# Nanobody substitutions against a DUF3630 family protein

The target, a DUF3630 family protein: MHFGLERYQLAPCSVVLSLSEFDFDRFPQWGEVLLAQLPATLIEAQLDGDLHSWLIDFEDCRLLLKAEHYSEAVWLEPIDPVQSQAVMDYLAQLFERGFHLVV

The starting nanobody, numbered sequentially along the chain: QVQLVESGGGLVQAGGSLRLSCAASGYIDSIYKMGWYRQAPGKERELVAGIYRLTGRTYYADSVKGRFTISRDNAKNTVYLQMNSLKPEDTAVYYCAAEGRTGSSVEYWGQGTQVTVSS

Predicted starting complex, target first:
């Protein structure tokens, strides 16, 4: 499974990921592998119908990892965009170079 | 396990400068941030400065902001603390520290290097 960068938005701040294959129902499995490889820590996971929202910690920045069923979109957004700018810049560059999940 | 090797401490006059170095070796992938703490006699060990391994973001204690600069050389797995405009109050043993992902506490300490600032 391979991740890339679809786009990096500044307002609202988000890093939108491209995926080689999208499976909404298997998000908990491949999401957990993604977090282990970043690395990042899962703080809280929520599923509201067609939207997964995972609160994560990456280098002491709180982010949301989200996956939406209809749009097949996966993205990262910061809890505090001002304090998280350097982290979001880093993650955008990481995914722009391509990020391969080792299953 | 991770090993931390410090250097650069010494005696300096107030207003002077010193540069500390800390080289990390071993299982460095377990580290998500490195930094410097200091301890003066009769006081608790306190944070001075830190740097995150992946992003390179830095942070400082209020008492050293504008005077001290932390930096890194990723090729050497080394962090540096440039200490300028030193004051007698900066006199302490300076410890290199490394933290892993799993907790909020420091997992690895160097042996410390003495910094003495004379008036």
């Amino acid at each position: 499974m391979h991740f890339g960068l679809e786009r990096y938005q500044l307002a609202p701040c988000s890093v939108v990921l491209s995926l080689s294959e999208f499976d909404f129902d298997r998000f908990p499995q491949w999401g957990e592998v993604l977090l282990a490889q970043l690395p990042a820590t899962l703080i809280e996971a929520q599923l509201d119908g067609d939207l997964h929202s995972w609160l994560i910690d990456f280098e002491d920045c709180r982010l949301l990892l989200k996956a939406e069923h209809y749009s097949e979109a996966v993205w990262l957004e910061p809890i505090d965009p001002v304090q998280s700018q350097a982290v979001m810049d880093y993650l955008a560059q990481l995914f722009e170079r391509g990020f391969h999940l080792v299953v | 396990q991770v090993q931390l090797v410090e250097s650069g401490g010494g005696l300096v006059q107030a207003g002077g400068s010193l540069r500390l170095s800390c080289a990390a070796s071993g299982y460095i992938d377990s580290i998500y941030k490195m930094g410097w703490y200091r301890q003066a006699p009769g006081k608790e060990r306190e944070l001075v400065a830190g740097i995150y391994r992946l992003t390179g973001r830095t942070y400082y204690a209020d008492s050293v902001k504008g005077r001290f600069t932390i930096s890194r050389d990723n090729a050497k797995n080394t962090v540096y603390l440039q200490m300028n405009s030193l004051k007698p109050e900066d006199t302490a043993v300076y410890y290199c520290a490394a933290e892993g992902r799993t907790g909020s506490s420091v997992e690895y300490w160097g042996q410390g290097t003495q910094v003495t600032v004379s008036s």

All structures and outcomes here are computed by a model that predicts structures, and none has been tested experimentally.

1. What does R101S, in the binder's CDR3, do to the starting design? The calculation disfavors it. Arg101 rests against Pro39 in a target loop, whereas serine makes no lasting contact, probably because it is too short. The binder's Tyr32 also loses its hydrogen bond to target Asp60, and its Leu54 stops packing against target Glu59. The starting sequence remains the working design.

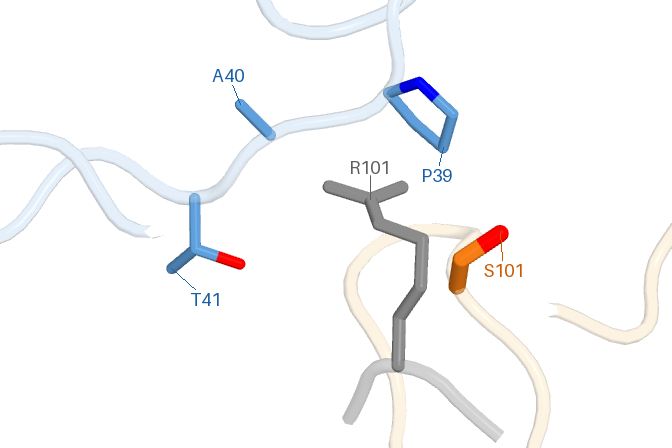
R101S near target Pro39, Ala40 and Thr41, with the old side chain gray, the new one orange and target residues blue. Only one of the repeated predictions is pictured each time, with dashes for its possible hydrogen bonds; a bond that most other predictions lack is treated as absent in the text.

2. How does T55H, in CDR2, fare? It is strongly disfavored and is dropped. Thr55 hydrogen bonds to target Glu59 through both backbone and side chain, and packs against that residue and the target's helical Val87 and Tyr90. With histidine, the model cannot place the binder reliably, which suggests the ring is too large for this spot.

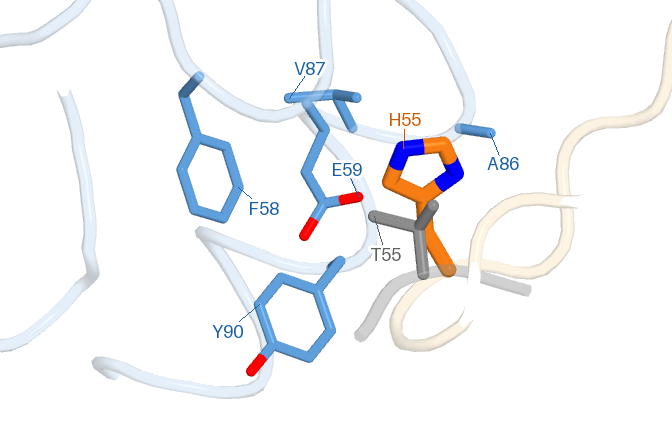
T55H beside target Glu59, Val87 and Tyr90.

3. What happens with R101F in CDR3? The calculation goes heavily against this mutant, so Arg101 stays. Aromatic rings often stack well on proline, yet replacing the arginine that touches target Pro39 leaves no trustworthy pose. A rigid ring may fit less easily here than a flexible polar chain.

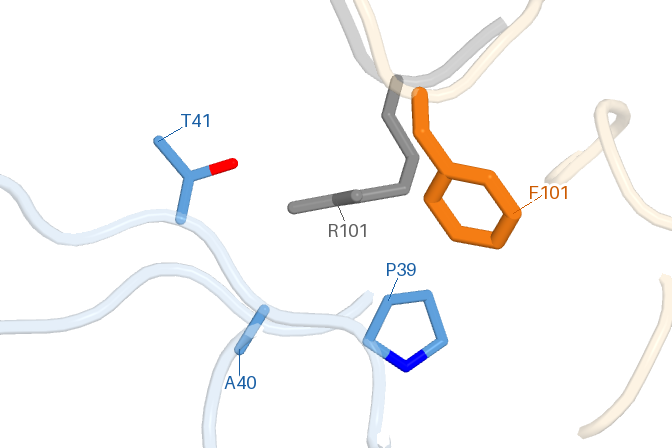
R101F laid onto the earlier design's pose, near target Pro39, Ala40 and Thr41.

4. Does L54V, in CDR2, change the result? The calculation rates it about level with the working design, which keeps Leu54. Valine preserves leucine's packing on target Phe58 and Tyr90 and its backbone hydrogen bond to Glu59, but no longer packs on Glu59. The binder's Arg57 gains a salt bridge to Glu59, and its Thr55 trades target Val87 for Phe58. These gains and losses may roughly cancel.

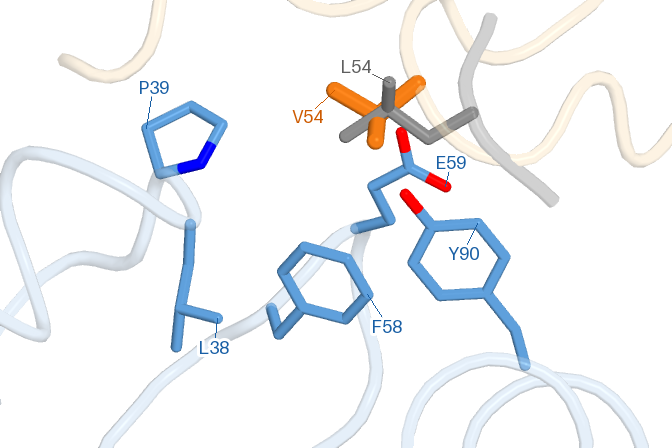
L54V among target Phe58, Glu59 and Tyr90.

5. And L54I, at the same position? It is neither favored nor disfavored to any clear degree, and is not adopted. Isoleucine keeps all of leucine's contacts and also reaches target Pro39, while the binder's Thr55 and Arg57 change partners just as they do with valine. The added contact brings no evident benefit.

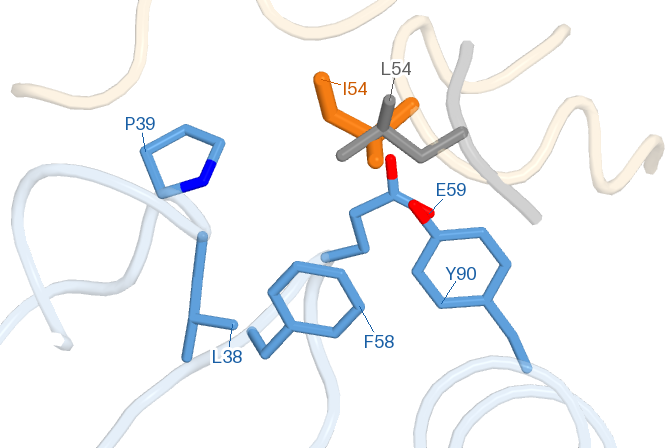
L54I among target Pro39, Phe58, Glu59 and Tyr90.

6. What comes of T55Y in CDR2? This substitution is sharply disfavored and is discarded. Threonine's close fit against target Glu59, Val87 and Tyr90 gives way to a complex the model cannot settle. Tyrosine has a hydroxyl too, but carries it at the end of a large ring, so crowding is a likely cause, as with histidine.

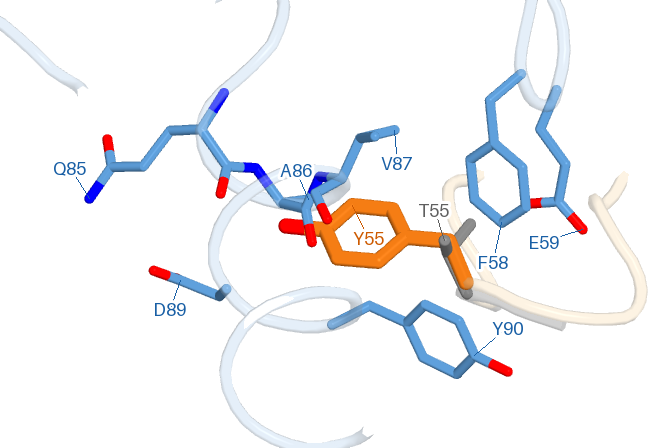
T55Y laid onto the earlier design's pose, beside target Glu59, Ala86, Val87 and Tyr90.

7. How does the calculation treat Y52L in CDR2? It disfavors the mutant by a wide margin, and Tyr52 stays. That tyrosine lies against target Glu59 and Asp60 and hydrogen bonds to Asp60. Leucine yields no dependable pose, plausibly because it offers the acidic loop neither a flat ring nor a hydrogen bond donor.

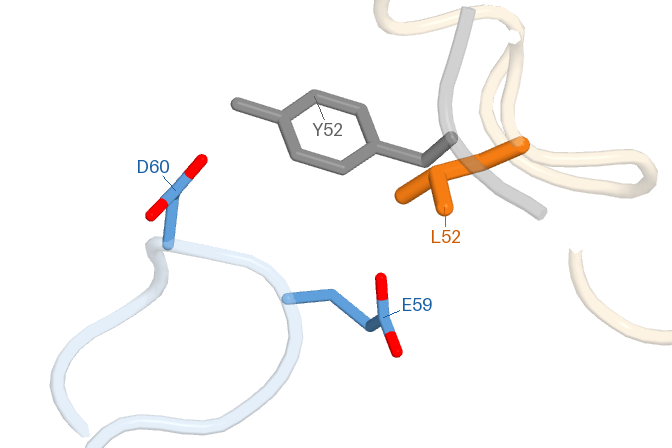
Y52L next to target Glu59 and Asp60.

8. What if Y52R and L54D are made together in CDR2? The pair is strongly disfavored, and the working design is unchanged. No reliable pose emerges. Arginine could in principle pair with target Asp60, but it replaces the tyrosine ring, while aspartate puts a negative charge near target Glu59 where leucine packed on Phe58 and Tyr90. Either substitution could be responsible.

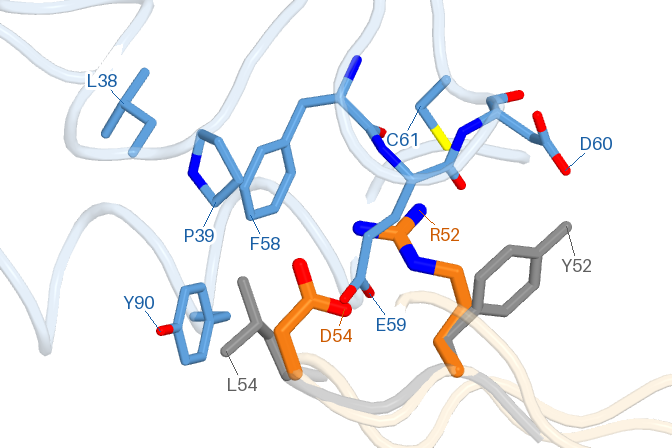
Y52R and L54D laid onto the earlier design's pose, near target Phe58, Glu59, Asp60 and Tyr90.

9. Where does T55S, in CDR2, leave the design? The calculation favors it, and this mutant becomes the working design. Serine retains threonine's hydrogen bonds to target Glu59 and its packing on Val87 and Tyr90, though it no longer packs on Glu59. The binder's Arg57 exchanges target Val87 for Cys61, and its Tyr32 loses a hydrogen bond to Asp60. The contacts show no obvious gain, but shedding a methyl while keeping the hydroxyl may ease a tight fit.

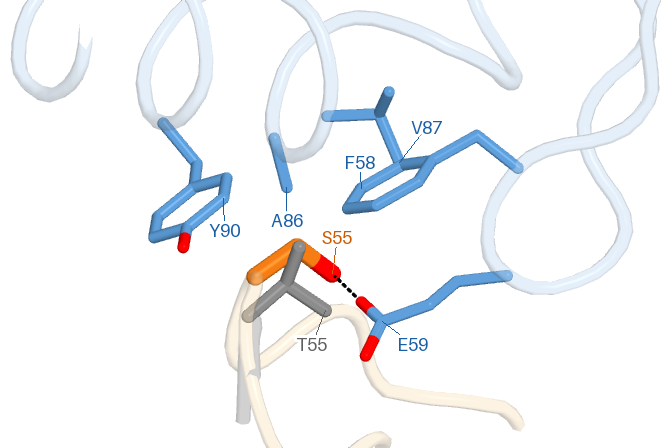
T55S beside target Glu59, Val87 and Tyr90.

10. What is the effect of V106T in CDR3? The calculation is essentially indifferent, and Val106 is kept. Neither valine nor the similarly shaped threonine makes steady contact with the target. The binder's Tyr32 regains its hydrogen bond to target Asp60, without a noticeable effect on the outcome.

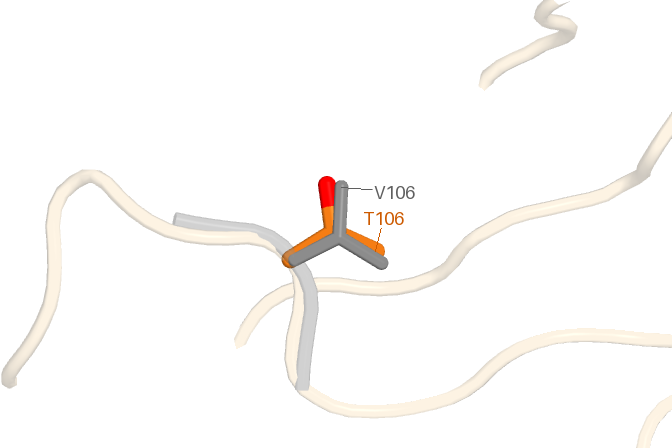
V106T, with no target residue close enough to be drawn.

11. How do Y32I in CDR1 and R57W in CDR2 perform together? They are heavily disfavored, and neither is kept. In the working design, Tyr32 hydrogen bonds to the target backbone at Glu59 and Asp60, while Arg57 bonds to the Glu59 backbone and packs on Cys61 and Ala86. The mutant has no convincing pose. Trading polar groups for hydrophobic bulk around an acidic loop may be the reason, though the two effects cannot be separated.

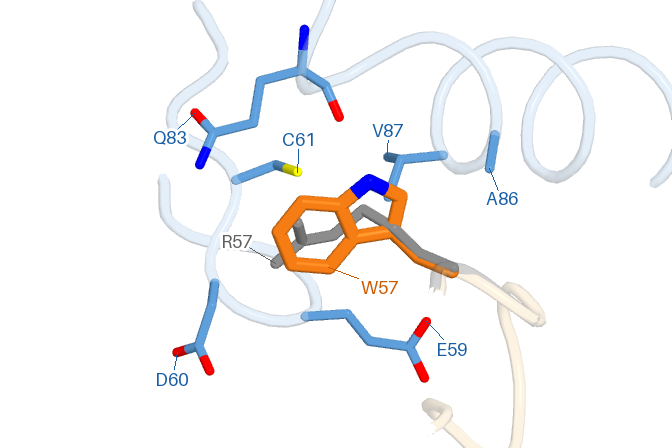
R57W laid onto the earlier design's pose, near target Glu59, Cys61 and Ala86.

12. What does Y32K do by itself in CDR1? It is favored by the calculation and joins T55S in the working design. In place of tyrosine's hydrogen bonds to the target backbone, lysine packs on target Asp60 and forms a salt bridge with it. This charge pairing probably outweighs the costs: the binder's Glu99 now lies near the like-charged Asp60, and its Ser55 loses touch with target Tyr90.

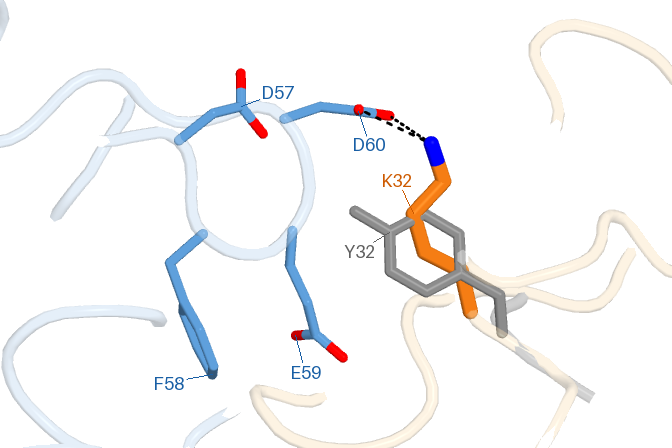
Y32K near target Asp57, Phe58, Glu59 and Asp60.

13. What follows from combining S55G and R57K in CDR2? The calculation strongly disfavors this mutant, so both substitutions are set aside. The binder can no longer be positioned with confidence. Glycine removes the hydroxyl that bonds to target Glu59 and may loosen the loop, while lysine keeps arginine's charge but may not reproduce its bond to the Glu59 backbone. Neither can be singled out.

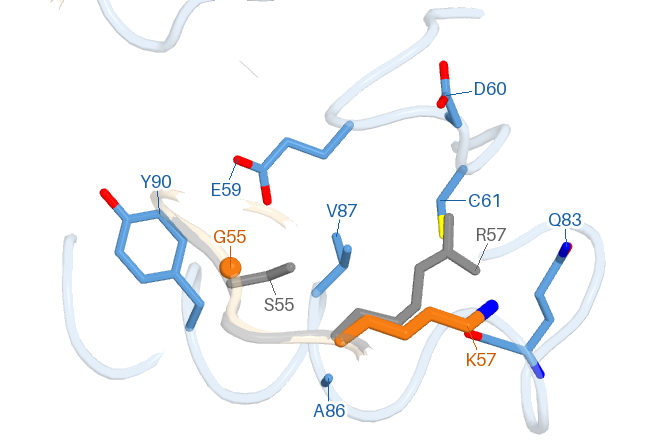
S55G and R57K laid onto the earlier design's pose, near target Glu59, Cys61, Ala86 and Val87.

14. Does V106T behave differently now that the binder has Lys32? The calculation again shows no real preference, and valine stays. Position 106 still has no steady partner on the target. A backbone hydrogen bond appears between the binder's Arg53 and target Glu59, but leaves the outcome about the same.

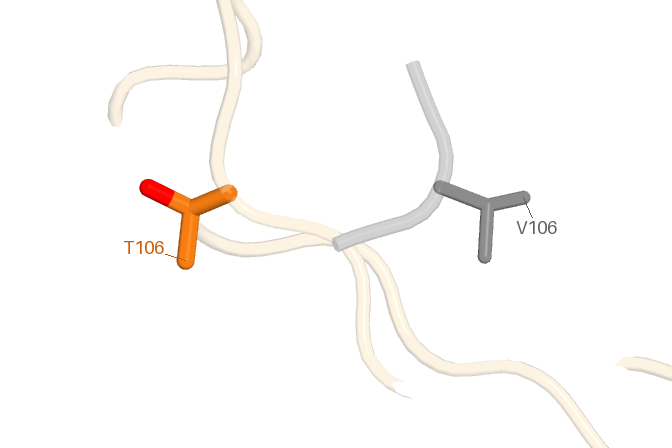
V106T, with the old binder laid onto the new pose and no target residue near enough to be drawn.

15. What about R57Q in CDR2 together with R101N in CDR3? The pair is favored, and both enter the working design. Gln57 gives up arginine's contacts with the target's Glu59 backbone and Cys61, stays against Ala86, and hydrogen bonds to the backbone of Gln83 in the helix. Asn101 packs on target Pro39 as arginine did. The new link to the helix may help, but neither substitution is tested alone, so the credit belongs to the pair.

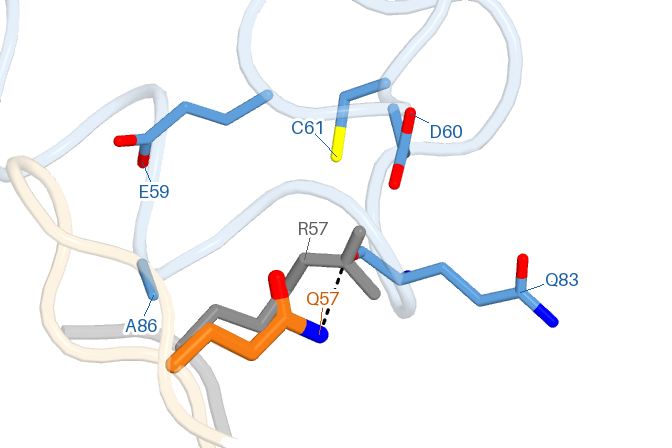
R57Q near target Glu59, Cys61, Gln83 and Ala86.

16. How does L54S, in CDR2, compare with the working design? The calculation disfavors it, and Leu54 remains. Serine keeps the backbone bond to target Glu59, adds a side-chain bond to it and still touches Tyr90, but stops packing on Phe58 and Glu59. The binder's Gln57 also loses its bond to target Gln83. A polar gain apparently does not make up for these losses.

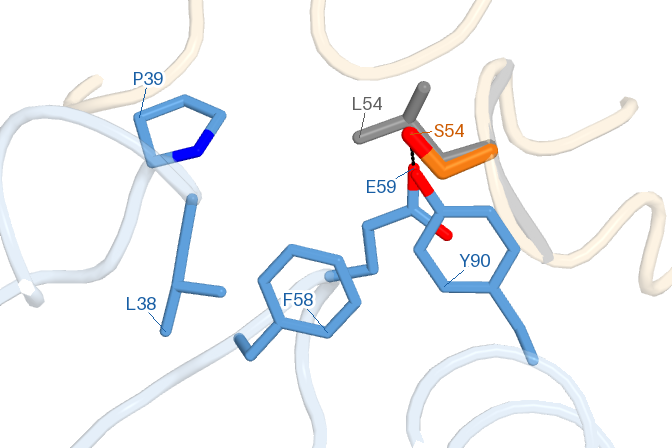
L54S among target Phe58, Glu59 and Tyr90.

17. What results from K33S in CDR1 with L54Y in CDR2? This combination is disfavored and is not carried forward. Ser33 has no lasting target contact, so Lys33's salt bridge to target Asp60 is gone. Tyr54 keeps leucine's contacts and adds target Pro39, but the binder's Asn101 loses Pro39 and its Gln57 loses the Gln83 bond. The missing charge pair, the larger ring or both could be at fault.

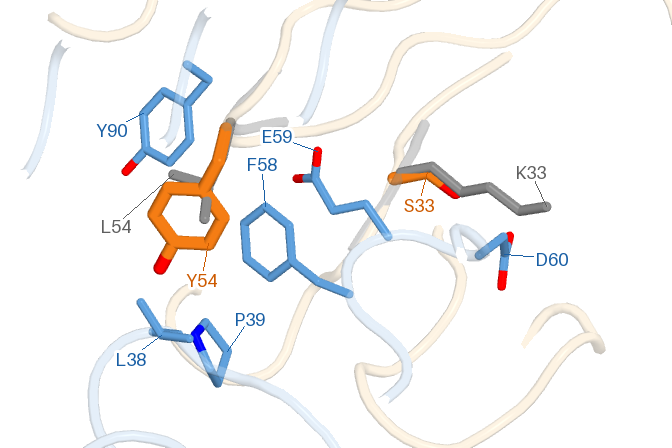
K33S and L54Y near target Pro39, Phe58, Glu59, Asp60 and Tyr90.

18. What does L54I do in the present working design? This time the calculation strongly disfavors it, so leucine is retained. Isoleucine again keeps leucine's contacts and adds target Pro39. However, the binder's Asn101 loses Pro39, its Gln57 loses the Gln83 bond, and its Ser55 trades target Ala86 for Tyr90. The branched side chain may disturb a fit that the intervening substitutions created, although the contacts do not fully explain the size of the drop.

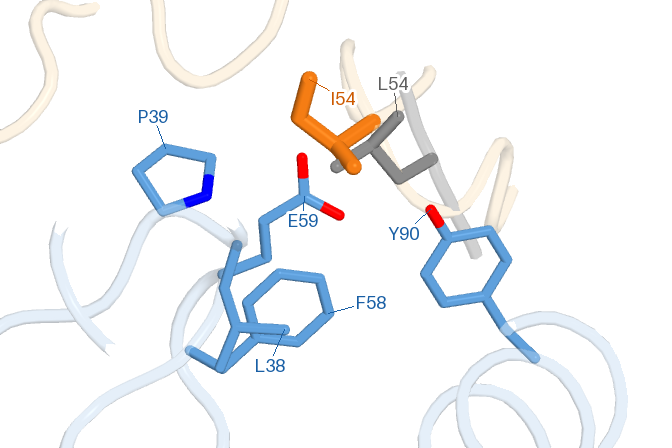
L54I in the later working design, among target Pro39, Phe58, Glu59 and Tyr90.

The best design overall carries Y32K, T55S, R57Q and R101N. The calculation favors it greatly over the start and is confident of its interface.

Its sequence: QVQLVESGGGLVQAGGSLRLSCAASGYIDSIKKMGWYRQAPGKERELVAGIYRLSGQTYYADSVKGRFTISRDNAKNTVYLQMNSLKPEDTAVYYCAAEGNTGSSVEYWGQGTQVTVSS

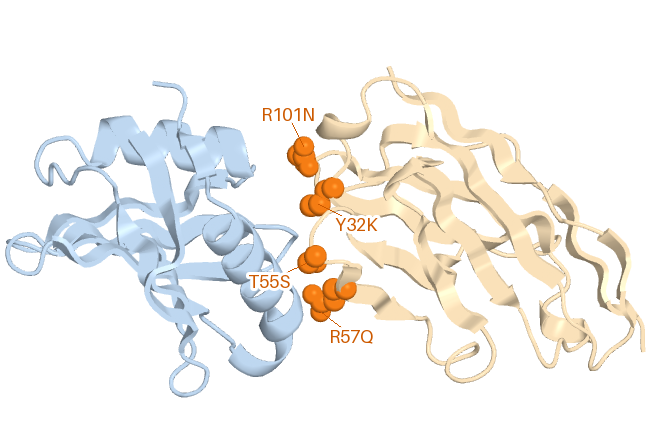
The whole final complex, with the target pale blue, the binder pale orange and the side chains that differ from the start as orange spheres.

The predictions favor a binder built around the target's acidic Glu59 and Asp60. Asp60 is met by salt bridges from the binder's Lys32 and Lys33 and a hydrogen bond from Tyr52, while Glu59 is held by the backbone of binder residues 53 to 55 and the Ser55 hydroxyl. Position 54 suits an aliphatic side chain against target Phe58 and Tyr90, with leucine the safest choice, and position 55 suits a small hydroxyl-bearing one beside the helix. Neutral amides at 57 and 101 are favored as a pair, reaching target Gln83 and Ala86 from the first and Pro39 from the second.

The predictions argue against rings at binder position 55, leucine at 52, serine at 54, and serine or phenylalanine at 101. Hydrophobic residues at 32 and 57, aspartate at 54, glycine at 55 and serine at 33 also merit caution, though each appears only in a double mutant. Even a conservative swap such as L54I needs rechecking once other positions have changed.